# Variants of a minibinder against NiaR

The target is the probable transcription repressor NiaR from *Thermotoga maritima*.

Target sequence: MHMKTVRQERLKSIVRILERSKEPVSGAQLAEELSVSRQVIVQDIAYLRSLGYNIVATPRGYVLAGGKSGVSRLVAVKHAPEEIKEELLCVVRNGGRIVDVIVEHPVYGEIRGIIDVSSEEEVLKFVNLMEMAKTEPLLTLSGGVHLHTIEAPDEETMERIMRELKKKGFLIEEG

Starting binder sequence: DEEARRLVRRVSRRLLRFVREYGTPEQVEEVEALVEYVEEAVEREEGAKEAVRELLSYALSFLGYGGLAAALQ

All structures and binding effects described here are computed predictions, and none has been measured.

## Step 1: K49R+Y58T

Both mutations lie in binder helix 3, where Lys49 rests against target Tyr108, and Tyr58 touches target Ala57 and hydrogen-bonds to target Tyr62. The pair leaves the design a stronger predicted binder, and it becomes the baseline.

Arg49 keeps the Tyr108 contact and adds a hydrogen bond to the backbone of target Val107, while Thr58 has no lasting partner. Binder Arg53 also gains a bond to the backbone of target Glu110. Arginine's branched hydrogen-bond donor may suit this target loop, but neither mutation is tested alone.

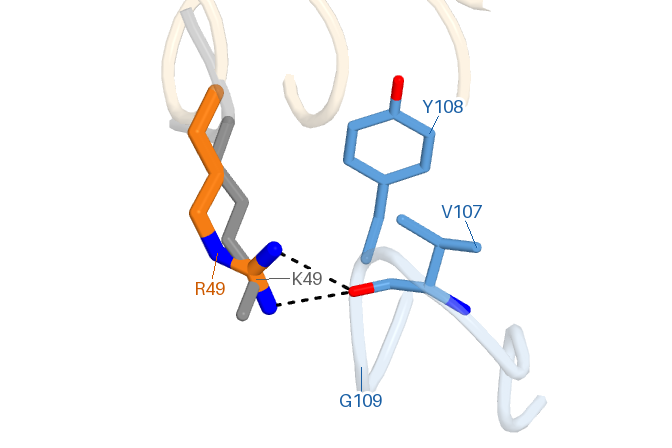
K49R beside target Val107, Tyr108 and Gly109, with the old side chain gray, the new one orange and target residues blue. Here and below, any dashes link polar atoms that lie close in one sampled model; the discussion ignores those that don't recur across predictions.

## Step 2: L60D+Q73L

Binder Leu60, in helix 3, lies against target strand residues Val101, Ile111, Arg112 and Gly113. The terminal Gln73 touches target Leu138 and hydrogen-bonds to Thr140. Under L60D+Q73L, predicted affinity moves sharply downward, and the baseline stays.

No reliable binding geometry emerges. A likely cause is the cost of burying a carboxylate on a largely nonpolar surface, although losing Gln73 may contribute.

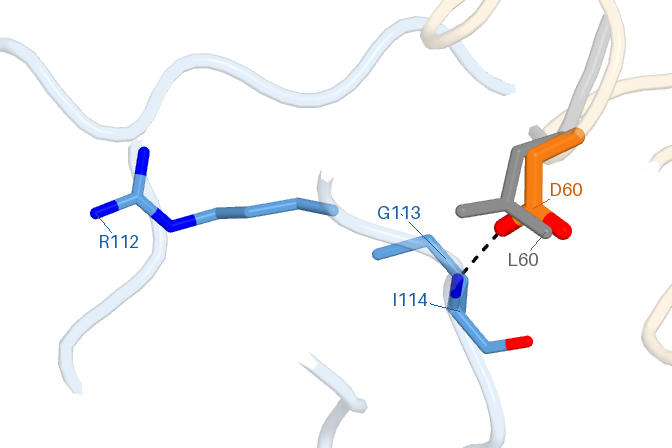
L60D near target Arg112, Gly113 and Ile114, with the old binder superimposed on the new pose.

## Step 3: E54L+S57K

In binder helix 3, Glu54 has no persistent contact in this baseline, and Ser57 hydrogen-bonds to the backbone of target Arg112. If the binder undergoes E54L+S57K, its complex is expected to form slightly less readily, so the pair is dropped.

The binder shifts, with Leu54 meeting target Ala46 and Lys57 reaching target Ser50 and Ile111. These additions may not quite repay the loss of serine's backbone bond.

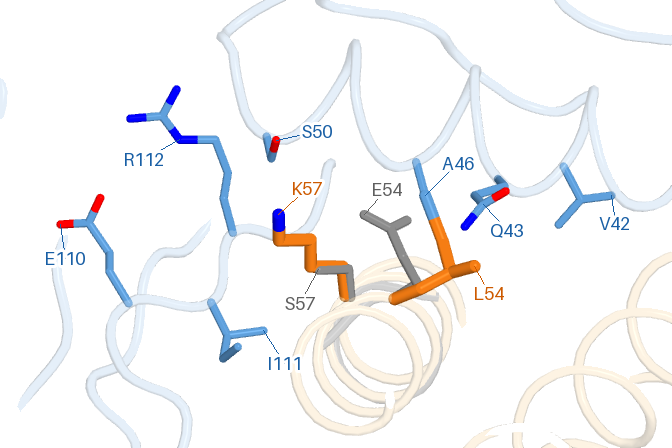
E54L+S57K near target Ala46, Ser50, Ile111 and Arg112, with the old binder superimposed on the new pose.

## Step 4: E30I+S61V

Binder Glu30, in helix 2, currently lacks a stable partner, while Ser61 in helix 3 touches target Gly113 and hydrogen-bonds to the Ile114 backbone. The mutations leave a far weaker predicted binder and are discarded.

The complex cannot be modelled with confidence. Valine lacks serine's hydroxyl and may crowd the target strand, though its effect is not separated from that of E30I.

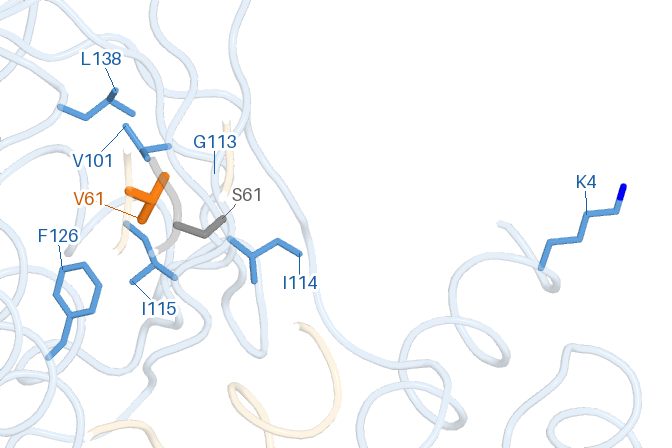
S61V near target Gly113, Ile114 and Ile115.

## Step 5: R53Y+L60N

Binder Arg53, in helix 3, hydrogen-bonds to the backbone of target Tyr108 and Glu110, while Leu60 covers the target patch around Val101 and Ile111. Under R53Y+L60N, computed affinity falls steeply, and the baseline is unchanged.

The binder finds no dependable placement. Removing backbone hydrogen bonds while making a hydrophobic contact polar plausibly undermines two anchors together.

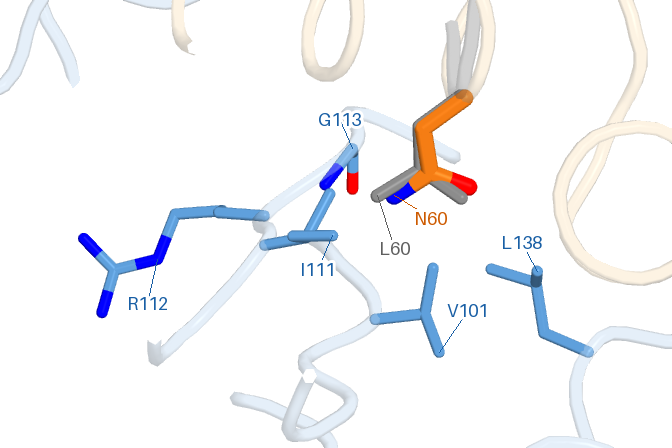
L60N near target Val101, Ile111 and Gly113, with the old binder superimposed on the new pose.

## Step 6: L72A

Leu72, in the binder's C-terminal loop, leans on target Leu141. With L72A, the complex is predicted to form slightly more readily, and the mutation joins the baseline.

Ala72 makes no consistent contact, so the contacts do not explain the small gain.

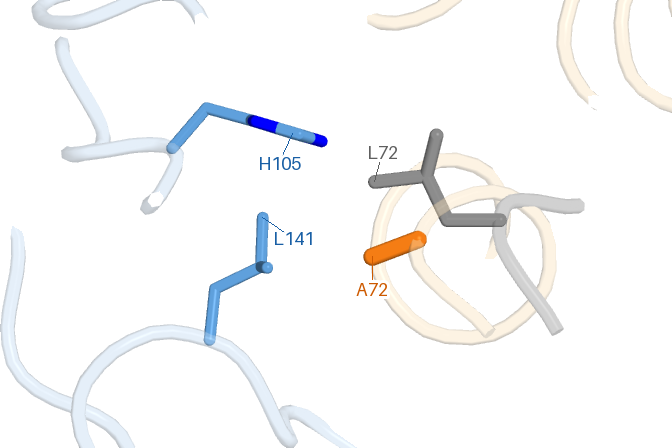
L72A near target His105 and Leu141.

## Step 7: E30T+Y65W

Binder Glu30 has no regular partner, whereas loop residue Tyr65 sits among target Ile84, Val101 and Ile115 and hydrogen-bonds to His148. The pair leaves an about equally good predicted binder and is not retained.

In a shifted pose, Trp65 also reaches target Leu88, Phe126 and Leu141 and hydrogen-bonds to His146 instead. Thr30 only grazes target Val42 and Tyr62. The pocket seems to accommodate a larger ring, without net benefit in this pairing.

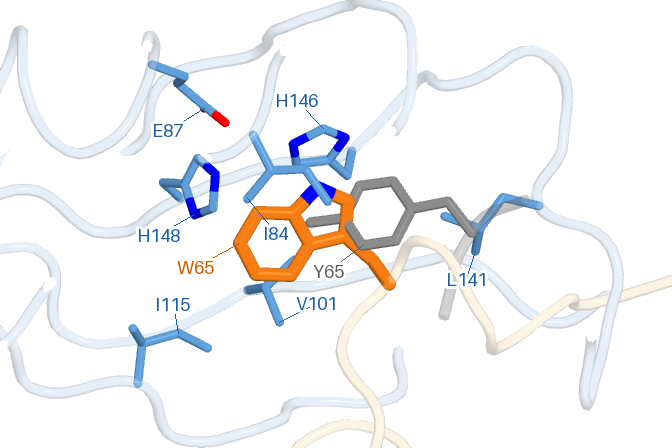
Y65W among target Ile84, Val101, Ile115, His146 and His148.

## Step 8: S61K

Binder Ser61 lies against target Gly113, bonded to the Ile114 backbone. Under S61K, predicted affinity moves far downward, so serine stays.

Lys61 merely brushes those residues, the binder shifts, and its Ser57 loses the bond to target Arg112. Together with step 4, this suggests that the close approach to the strand calls for a small hydrogen-bonding side chain.

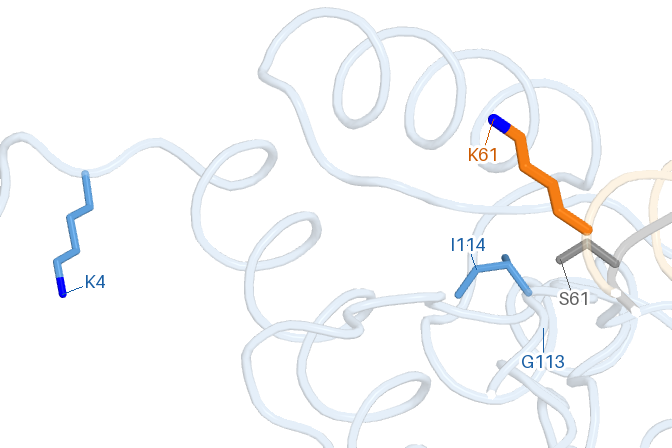
S61K near target Lys4, Gly113 and Ile114.

## Step 9: E30T+V52L

Binder Val52, in helix 3, contacts target Tyr108, and Glu30 remains unengaged. If the binder undergoes E30T+V52L, its complex is expected to form far less readily, and the baseline holds.

Leu52 still meets Tyr108 and Thr30 skims target Tyr62, but the pose changes and binder Leu56 parts from target His105. Since E30T is tolerated in step 7, the bulkier leucine is the likelier cause, although neither step isolates it.

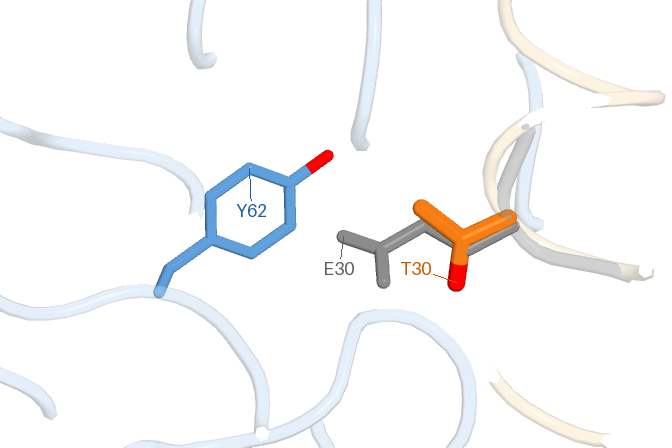
E30T near target Tyr62, with the old binder superimposed on the new pose.

## Step 10: Y65S+L68Y

In the binder's terminal loop, Tyr65 occupies the target pocket lined by Ile84, Val101 and Ile115, while Leu68 scarcely reaches target Val103. The pair leaves predicted binding about the same and is set aside.

The binder repositions, and Ser65 hydrogen-bonds to the backbone of target Leu129 and Met130. Tyr68 settles against target residues including Val101, Phe126 and Leu138, perhaps compensating for the ring removed at position 65.

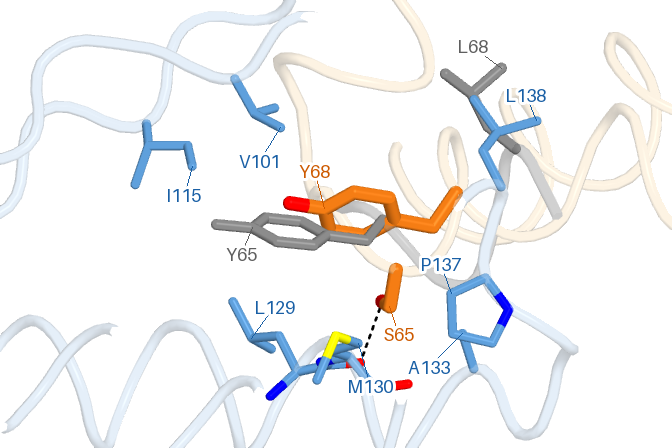
Y65S+L68Y near target Val101, Leu129, Met130 and Leu138, with the old binder superimposed on the new pose.

## Step 11: R53D+A69Y

Binder Arg53 bonds to the backbone of target Tyr108 and Glu110 and also touches Ile111, while loop residue Ala69 has no lasting contact. Under R53D+A69Y, modelled affinity drops greatly, and neither mutation is kept.

No trustworthy pose results. Aspartate cannot replace arginine as a hydrogen-bond donor and may repel target Glu110, though added bulk at position 69 could also interfere.

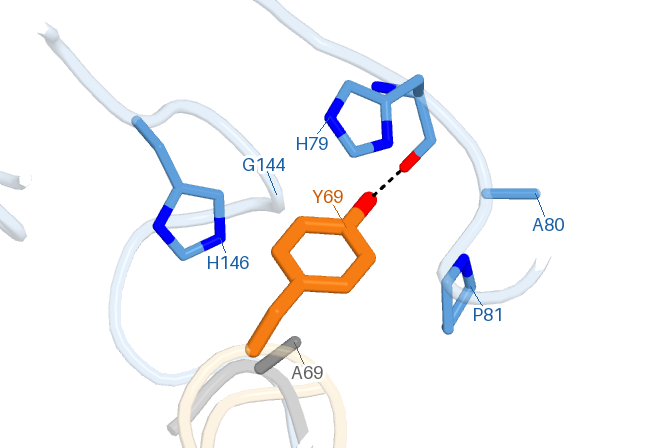
A69Y near target His79, Pro81 and His146, with the old binder superimposed on the new pose.

## Step 12: L60N

Binder Leu60, which contacts target Val101, Ile111, Arg112 and Gly113, is now mutated alone. With L60N, the complex is predicted to form less readily, so leucine remains.

The pose shifts, and Asn60 retains only the Gly113 contact, consistent with a need for nonpolar packing here. The larger loss in step 5 hints that R53Y adds its own penalty, though the baselines differ slightly.

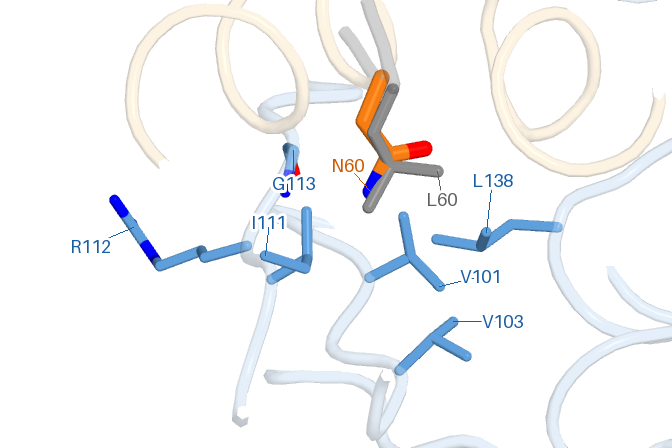
L60N near target Val101, Ile111, Arg112 and Gly113.

## Step 13: E30D+L68Y

Binder Glu30 has no settled contact, and Leu68 only grazes target Val103. The pair leaves a slightly stronger predicted binder, which becomes the baseline.

Asp30 hydrogen-bonds to the backbone of target Gly27 and Ala28, while Tyr68 lightly touches target Pro137 and Leu138. The shorter carboxylate may suit the exposed amides at the start of that target helix, but the gain belongs to the pair.

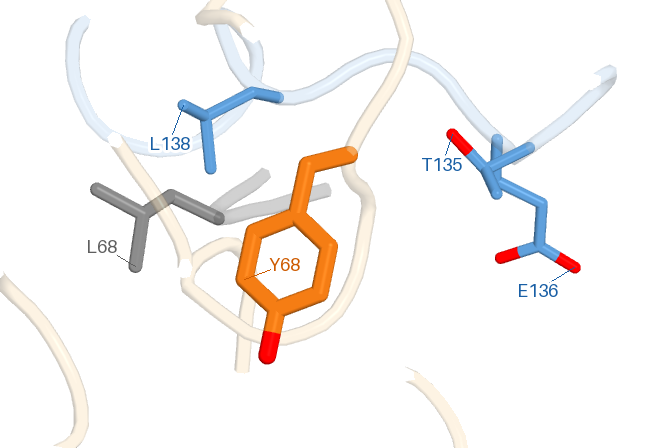
L68Y near target Thr135, Glu136 and Leu138, with the old binder superimposed on the new pose.

## Step 14: F62Y

Binder Phe62, in helix 3, rests on target Pro59. Under F62Y, predicted affinity hardly moves, and phenylalanine is retained.

The new tyrosine has no stable partner in the shifted pose. Binder Gln27 loses target Pro59, while binder Ala69 gains target Pro137 and Leu138, so losses and gains may roughly cancel.

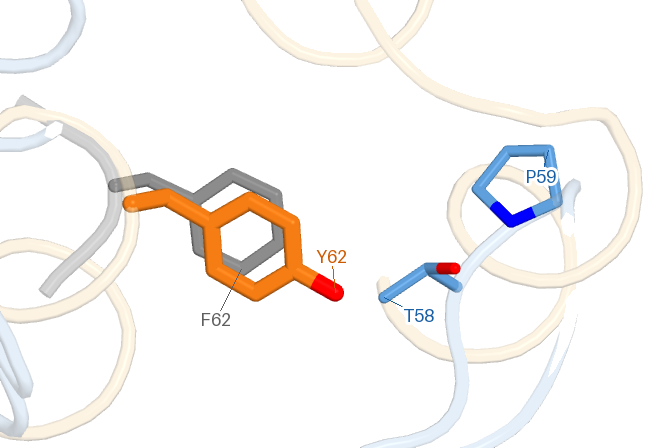
F62Y near target Thr58 and Pro59.

## Step 15: Q27F+L60M

Binder Gln27, in helix 2, hydrogen-bonds to the backbone of target Pro59, and Leu60 covers the target patch around Val101 and Ile111. If the binder undergoes Q27F+L60M, its complex is expected to form much less readily, so the baseline stands.

Phe27 spreads along target Thr58 to Tyr62, and Met60 keeps leucine's partners, but binder Phe18, Leu56 and Tyr65 lose some packing. The missing glutamine bond or a poorer fit of flexible methionine could be responsible.

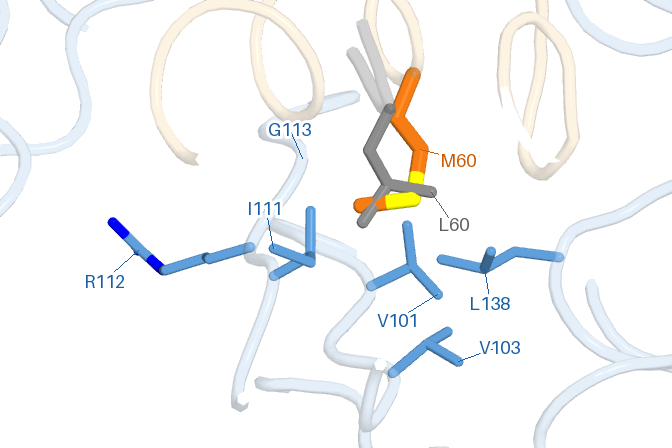
L60M near target Val101, Ile111, Arg112 and Gly113.

## Step 16: A4M+Y68I

Binder Ala4, in helix 1, just reaches target Tyr108, and Tyr68 brushes target Pro137 and Leu138. The pair leaves a much weaker predicted binder and is discarded.

Met4 now presses on Tyr108 and Ile68 on Leu138, while binder Arg49 loses its bonds to the backbone of target Val107 and Tyr108. Methionine may displace the arginine from that loop, although Y68I cannot be excluded.

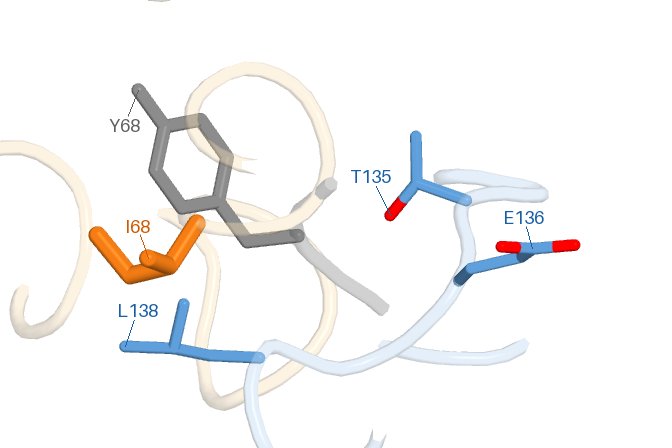
Y68I near target Thr135, Glu136 and Leu138.

## E30D+K49R+Y58T+L68Y+L72A

The best design combines the mutations from steps 1, 6 and 13. It is predicted to bind far better than the start, with moderate confidence in the modelled interface.

Final binder sequence: DEEARRLVRRVSRRLLRFVREYGTPEQVEDVEALVEYVEEAVEREEGAREAVRELLSTALSFLGYGGYAAAAQ

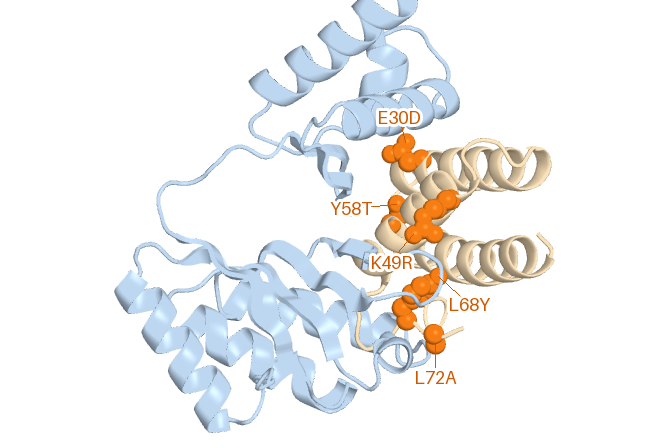
The final complex, with the target pale blue, the binder pale orange and side chains that differ from the start as orange spheres.

## What NiaR wants from a binder

The predictions favor an interface centered on binder helix 3, with leucine at position 60 against target Val101 and Ile111, and serines at 57 and 61 bonding to the neighboring strand backbone. They also favor arginines at 49 and 53, beside a compact Val52, to engage the target around Tyr108. Single mutations support Leu60 and Ser61, whereas the other preferences are inferred from pairs.

At the edges, the favored binder places Gln27 at target Pro59, Asp30 at target Gly27 and Ala28, and an aromatic loop residue near target Val101. Binder positions 62, 65 and 72 appear comparatively tolerant.

The predictions disfavor polar or charged residues at binder position 60, larger side chains at 61, and pairs that remove Arg53. Added nonpolar contact appears to be a poor trade when it costs existing hydrogen bonds to the target backbone.